# Side-chain requirements for a minibinder against a YggU family protein

The surface covered by the binder lies on a YggU family protein from Eurotiales. It comprises exposed β-strands, whose hydrophobic side chains are bordered by polar and charged residues in nearby loops and short helical stretches. The binder was a 90-residue helical miniprotein. All structures and effects on binding described here were computed rather than measured.

Target sequence: MSNPSSQLFRLIQNTATKHRHPKQISNKYSLQISCNVKPNASANREGIIAVGPEKVDVCVAAVPRDGEANAAVSRVFAQILKVPKSTVVVIRGLKSRDKTLCVSDLEIGSEGEEKFIQQVRQKLEEAVIKK

Starting binder: QSFETYFQIYVRLFRRMQRLYERYDDWNAYRAAYRRLRRLFRRYLRAAGDPGAEEFLQELEEEEEEDEEPYEEDEEDEELLEELFRRYLA

Modelled complex:
Amino acid sequence: MSNPSSQLFRLIQNTATKHRHPKQISNKYSLQISCNVKPNASANREGIIAVGPEKVDVCVAAVPRDGEANAAVSRVFAQILKVPKSTVVVIRGLKSRDKTLCVSDLEIGSEGEEKFIQQVRQKLEEAVIKK
Amino acid sequence: QSFETYFQIYVRLFRRMQRLYERYDDWNAYRAAYRRLRRLFRRYLRAAGDPGAEEFLQELEEEEEEDEEPYEEDEEDEELLEELFRRYLA
Repeated sequence: MSNPSSQLFRLIQNTATKHRHPKQISNKYSLQISCNVKPNASANREGIIAVGPEKVDVCVAAVPRDGEANAAVSRVFAQILKVPKSTVVVIRGLKSRDKTLCVSDLEIGSEGEEKFIQQVRQKLEEAVIKK
Repeated sequence: QSFETYFQIYVRLFRRMQRLYERYDDWNAYRAAYRRLRRLFRRYLRAAGDPGAEEFLQELEEEEEEDEEPYEEDEEDEELLEELFRRYLA
């Protein structure tokens, strides 16, 4: 039925928060982005290399530790999507080049989820670094 | 309890973990917390049985299988993480 590692974007609507028991649907969303991270870039050229059908290829500067790669990927996407850095975090792929990023606290306008995803894809494609 | 509720809490805990890593630059603590959150989240999602979680569960299980490092569980740390996770669910 589903291919869990092949979706580029997954949008999840959050539940409404009251105290510590969210019980209702909220208008806030989380966006998961599948990416393939190429660490060890020798240049100061962090950014998106390509937007593929199943993953975004992203390059980060050489970092000796996996935590630094995760932080760098989060920073790149936060800058491109113009969201606060604190809302972007790696939630899967601690040691792997195949990572899942999550962008929280998103509000989707009246145009719907499909249009929002198209806009995200366009922003990422426009940000592809040029050689 | 639904996948969306657990996922929302999971993401909040991951954001806290990343902030602590950025402040203290402690890779071993970050890695340990990451692996524990992944294990706890997988446990809670499986117990909830929400079919919407199945794809993410499979991804977490695949990551755990690729993680060849043996776990040396510290029961005190695991209990703390479980209490934090329960607190946000309650």

The binder's first helix lay across target I12, V89, I91 and C102, while its second and third helices flanked the target's R92–K95 segment. Each variant was compared with the parent, the best design at that point. Edits always refer to the binder.

## 1. V11L and L89F

Predicted affinity fell with V11L and L89F. Binder V11 had rested against target C102, whereas binder L89 had no stable contact. The variant could not be placed confidently on the target, so crowding by the larger leucine remained only a possibility.

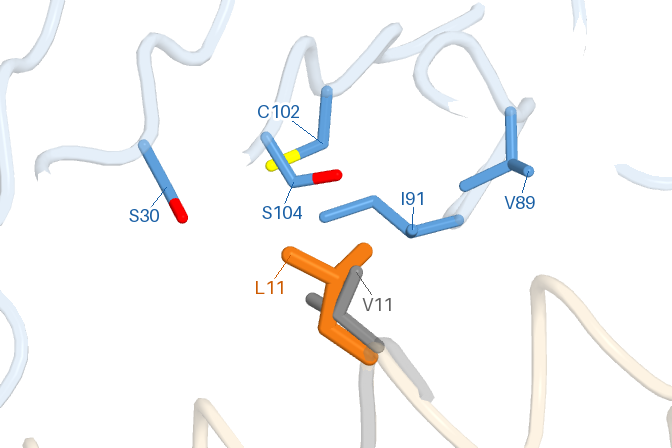
V11L near target V89, I91 and C102, with the old side chain in gray, the new one in orange and target residues in blue. Each close-up shows one of several predicted models, with close polar atoms joined by dashes; the description keeps to bonds found in a majority of the models.

## 2. E22P

E22P caused a large predicted loss. The glutamate had only grazed target A71 and K85, and no reliable complex was obtained with proline. Lacking a backbone NH, proline probably disrupted the first helix.

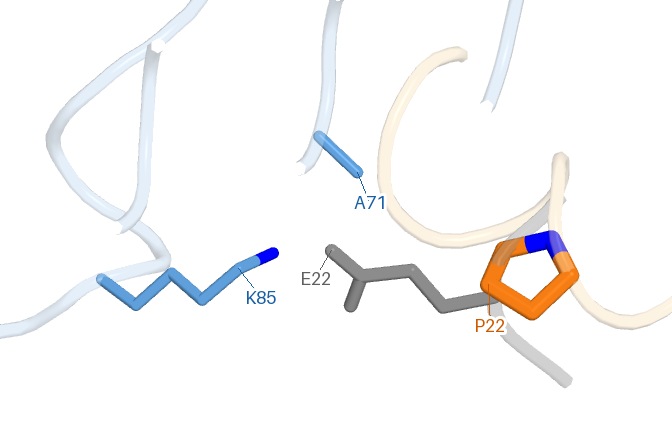
E22P near target A71 and K85.

## 3. F14R, D25N and E69P

Together, F14R, D25N and E69P were expected to reduce affinity. Arginine retained phenylalanine's packing on target V89 and I91 and hydrogen-bonded to the V90 backbone, but brought charge into a hydrophobic patch. Binder N25 lost the salt bridge to target R65, while position 69 gave up only a marginal contact with target K95.

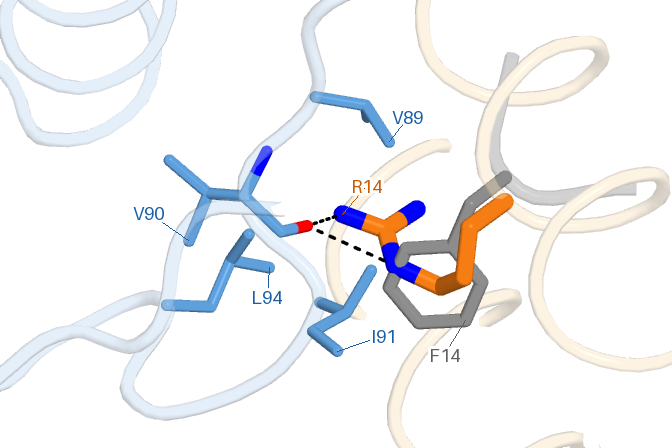
F14R beside target V89, V90 and I91.

## 4. N28D and R31F

N28D and R31F produced a predicted gain, and this variant became the parent. Position 28 made no lasting contact in either form. Binder R31 had scarcely reached target L94 and K95, whereas phenylalanine packed against both. Removing a positive charge near the lysine may also have helped, although binder Y34 lost its hydrogen bonding to the target backbone.

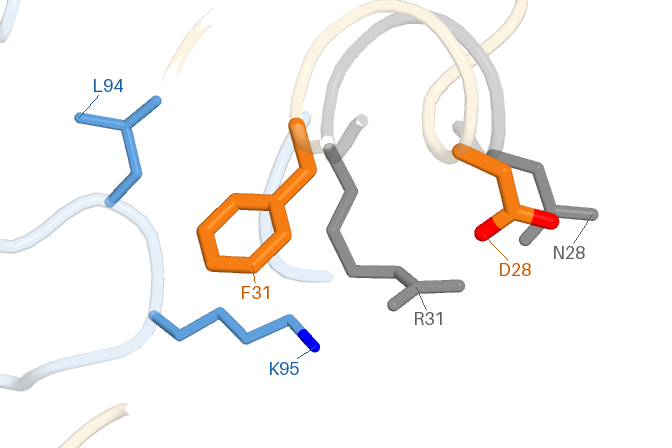
R31F and N28D with target L94 and K95.

## 5. D67E

With D67E, predicted affinity rose, and the edit was kept. Neither side chain held a stable target contact in this comparison, and binder E22 lost a salt bridge to target K85. The contacts did not explain the gain.

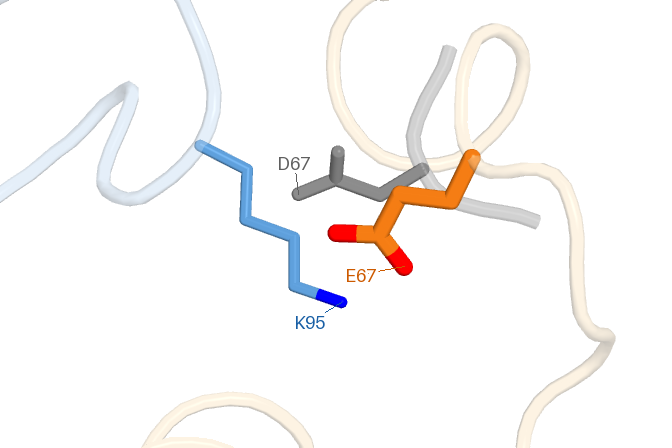
D67E near target K95.

## 6. R15L, Y34F and E63D

Combining R15L, Y34F and E63D sharply lowered predicted affinity. Leucine still packed on target T87 and V89, but lacked arginine's salt bridge to D105 and hydrogen bond to the S86 backbone. Binder F34 stayed on target L94, while the shorter D63 traded hydrogen bonding to the target's G93–L94 backbone for a salt bridge with R92. The binder also shifted, suggesting that the lost polar contacts had helped position it.

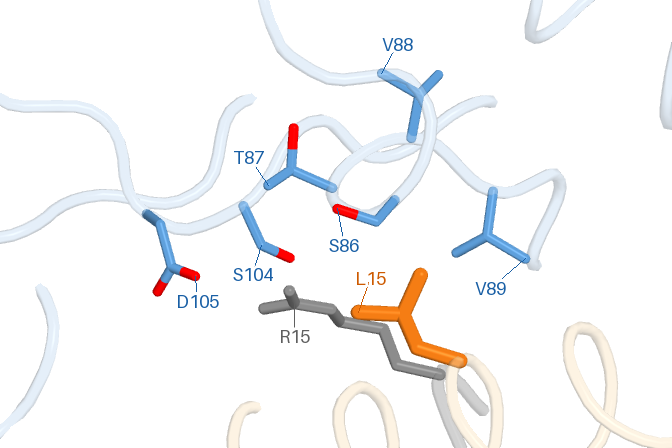
R15L among target S86, T87, V89 and D105.

## 7. F31L, G52E and A90Q

F31L, G52E and A90Q were expected to enhance affinity and were carried forward. Leucine kept the packing on target K95 but not L94, so an aromatic ring appeared dispensable there. Binder position 52 lost a backbone hydrogen bond to target R10, and Q90 only brushed target K18 and H19. Binder F14 gained packing on target V89 and V90, but no single edit could be credited.

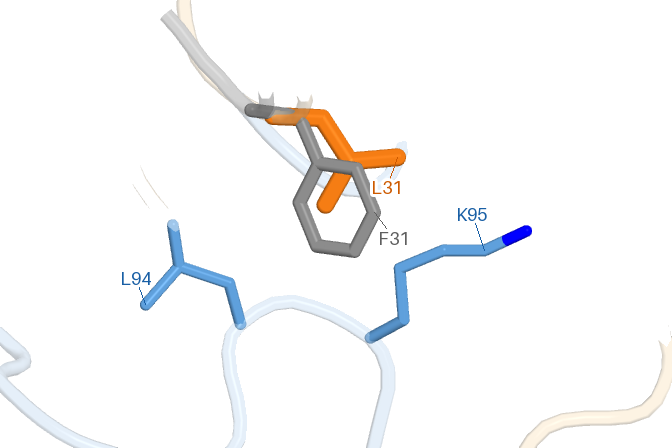
F31L beside target L94 and K95.

## 8. T5E, R15L and Y34M

A large predicted loss followed T5E, R15L and Y34M. Position 5 remained peripheral, near target T15. Leucine again sacrificed the polar contacts to target S86 and D105, and methionine packed on target L94 without tyrosine's hydrogen bond to the G93 backbone. New leucine packing along target T87–V89 apparently did not compensate.

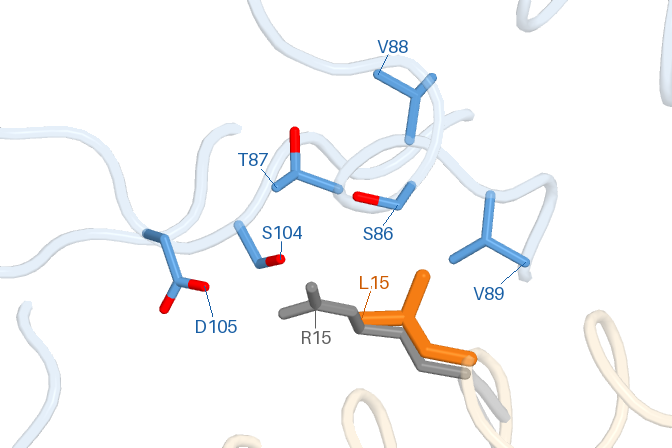
R15L with target S86, T87, V88, V89 and D105.

## 9. R15L, Y30Q and Y34M

Predicted affinity fell with R15L, Y30Q and Y34M. Positions 15 and 34 lost the same polar contacts, and glutamine gave up binder Y30's packing on target L94. The contacts did not reveal why this loss was smaller than the preceding one.

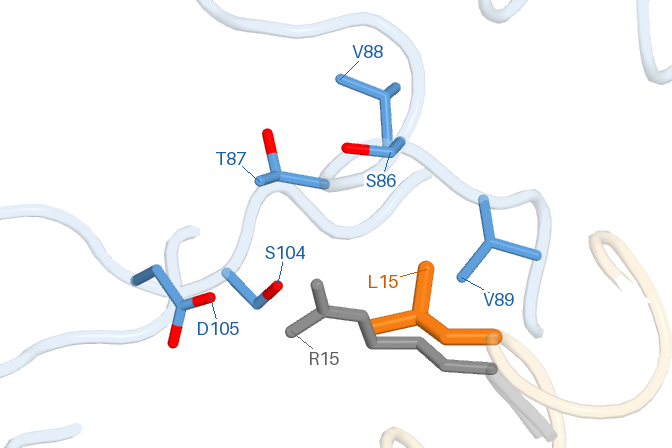
R15L near target S86, V89 and D105.

## 10. E4P, T5E and F14L

E4P, T5E and F14L raised predicted affinity, giving a new parent. Proline kept the contact with target I12 and, so near the helix start, was probably easy to accommodate. Binder E5 now packed on target T15. Leucine contacted only target I91, where phenylalanine had also covered V89, V90 and L94. Its smaller size may have made room for binder R15 and Q18, which both packed on target V89, with Q18 also hydrogen-bonding to the V88 backbone.

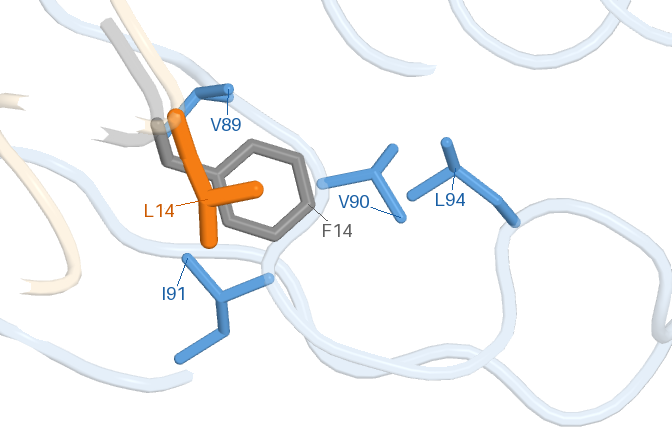
F14L beside target V89, V90, I91 and L94.

## 11. E59Y

On its own, E59Y was expected to reduce affinity greatly. Glutamate had formed a salt bridge with target R92, whereas tyrosine packed against that arginine and hydrogen-bonded to it through its own backbone. Lost charge pairing, the bulky ring or both may have been responsible.

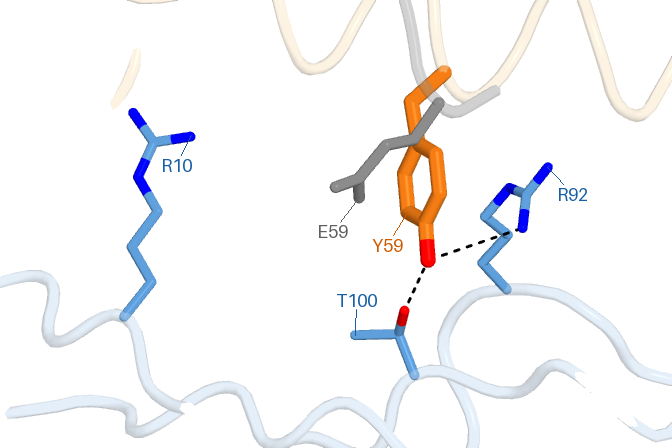
E59Y near target R10, R92 and T100.

## 12. E5Y, Y21H and E59Q

E5Y, Y21H and E59Q left predicted affinity essentially unchanged, and the parent was retained. Binder Y5 and H21 made only glancing contact with target T15 and G67, respectively, where their predecessors had packed. Glutamine also lost the salt bridge to target R92. Unless the other edits compensated, this suggested that bulk mattered more than lost charge in E59Y.

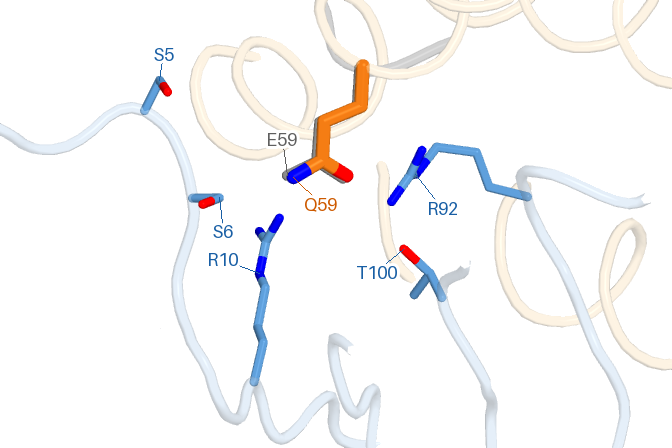
E59Q near target R10, R92 and T100.

## 13. Y21Q and Y30F

Predicted affinity dropped steeply with Y21Q and Y30F. Glutamine lost the contact with target G67, a residue whose lack of a side chain lets flat rings lie close. Binder F30 still packed on target L94, but nearby binder Y34 lost its hydrogen bond to the target's G93 backbone.

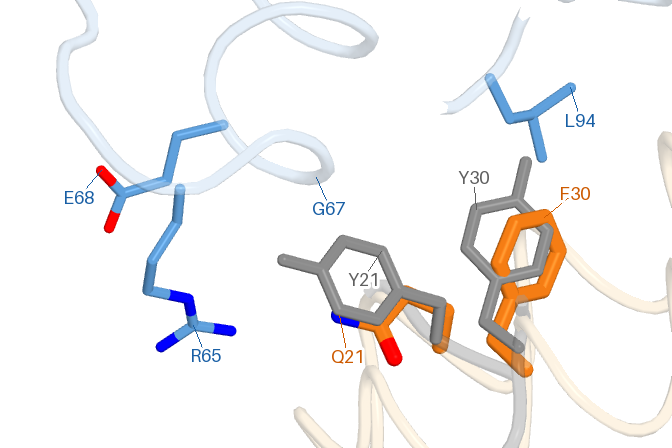
Y21Q and Y30F with target G67 and L94.

## 14. P4Q and Y30F

P4Q with Y30F gave a large predicted loss. Glutamine only skimmed target I12, against which proline had packed. Binder F30 remained on target L94, and Y34 again lost its bond to target G93. This recurrence hinted that the Y30 hydroxyl helped organize the region, although Y30F was never tested alone.

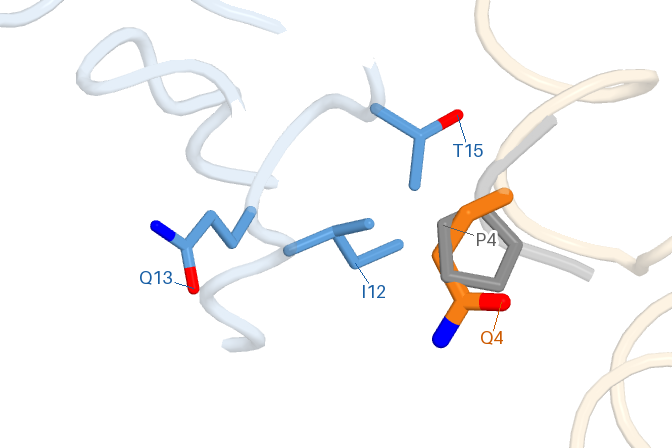
P4Q near target I12, Q13 and T15.

## 15. R15S, D25H and W27R

R15S, D25H and W27R were expected to weaken binding substantially. Serine still hydrogen-bonded to the target's S86 backbone but lost the salt bridge to D105, and histidine lost the one to target R65. Binder R27 paired with target D66, yet abandoned tryptophan's packing on G67 and L94. The binder moved, and its N-terminal F3 and P4 left target I12.

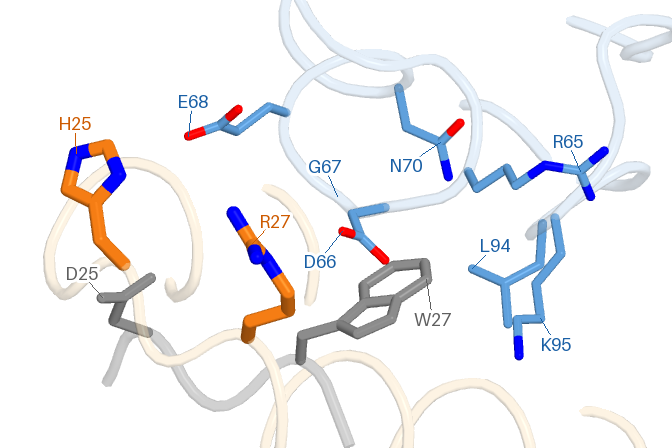
W27R and D25H with target R65, D66, G67 and L94.

## 16. Q8N, R15S and E63N

Q8N, R15S and E63N brought a steep fall in predicted affinity. Asparagine, probably too short, lost binder Q8's hydrogen bonding to the backbone and side chain of target T15. Binder S15 kept its bond to target S86 but not the salt bridge to D105. Binder N63 packed on target R92 instead of hydrogen-bonding to the G93 backbone.

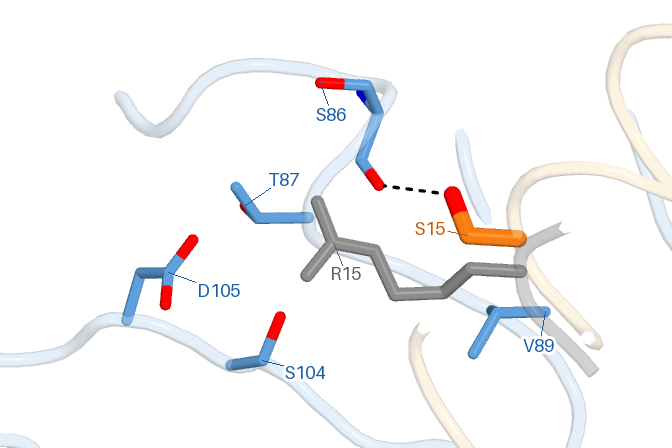
R15S near target S86, V89 and D105.

## 17. L14V, R15S and Q90E

The outcome of L14V, R15S and Q90E was a predicted loss. Valine barely reached target I91, on which leucine had packed, and serine engaged neither target S86 nor D105. Binder position 90 also lost a backbone-to-backbone hydrogen bond with target K18.

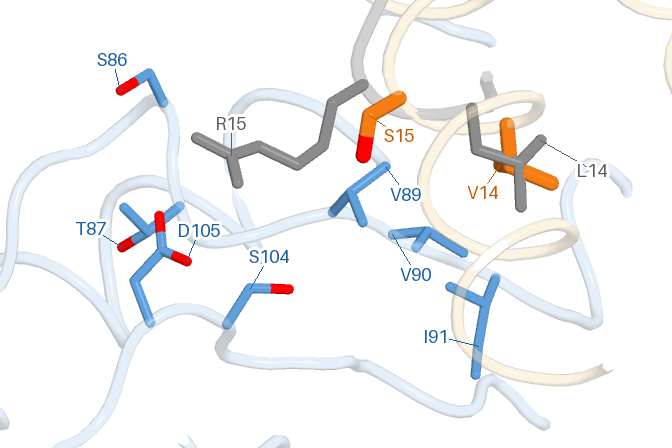
R15S and L14V with target S86, V89, I91 and D105.

## 18. P4R and L60T

P4R and L60T greatly reduced predicted affinity. Like the residues they replaced, arginine packed on target I12 and threonine on target R92. However, binder F3 lost target I12, F56 lost target I91, and Y34 switched its hydrogen bond from the target's G93 backbone to that of R92. Threonine's poor helix propensity may have unsettled the third helix.

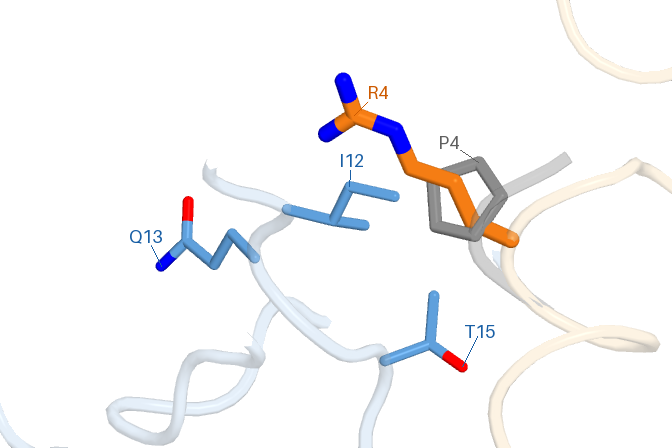
P4R near target I12, Q13 and T15.

## What the predictions favor

The best design was variant 10, which carried E4P, T5E, F14L, N28D, R31L, G52E, D67E and A90Q. Its interface was modelled confidently, and its predicted affinity was far above that of the starting binder.

Final binder: QSFPEYFQIYVRLLRRMQRLYERYDDWDAYLAAYRRLRRLFRRYLRAAGDPEAEEFLQELEEEEEEEEEPYEEDEEDEELLEELFRRYLQ

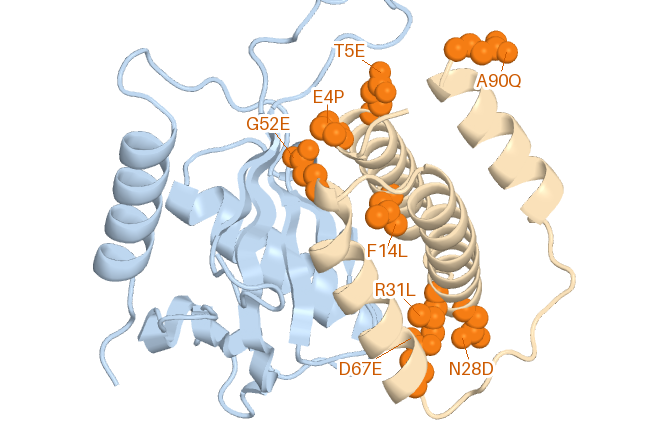
The final complex, with the target in pale blue, the binder in pale orange and side chains that differ from the start as orange spheres.

The predictions favored a hydrophobic face over target I12, I91 and C102, supplied by binder F3, P4, F7, Y10, V11, L14 and F56. Leucine appeared to suit position 14 better than arginine or the smaller valine. Around target G67, L94 and K95, the favored binder residues were a ring at 21, tryptophan at 27, tyrosines at 30 and 34, and a nonpolar side chain at 31.

At the rim, the predictions favored long polar side chains: binder Q8 for target T15, R15 for target S86 and D105, and E63 for the target's G93 backbone. Binder D25 complemented target R65, and glutamate or possibly glutamine at 59 suited target R92. Every variant lacking R15 had lower predicted affinity, although each also carried other edits.

Proline within the first helix at 22 and tyrosine at 59 were each strongly disfavored alone. Evidence from combined edits also argued against shortening the polar side chains at 8, 15 and 63, or removing the tyrosine hydroxyls at 30 and 34.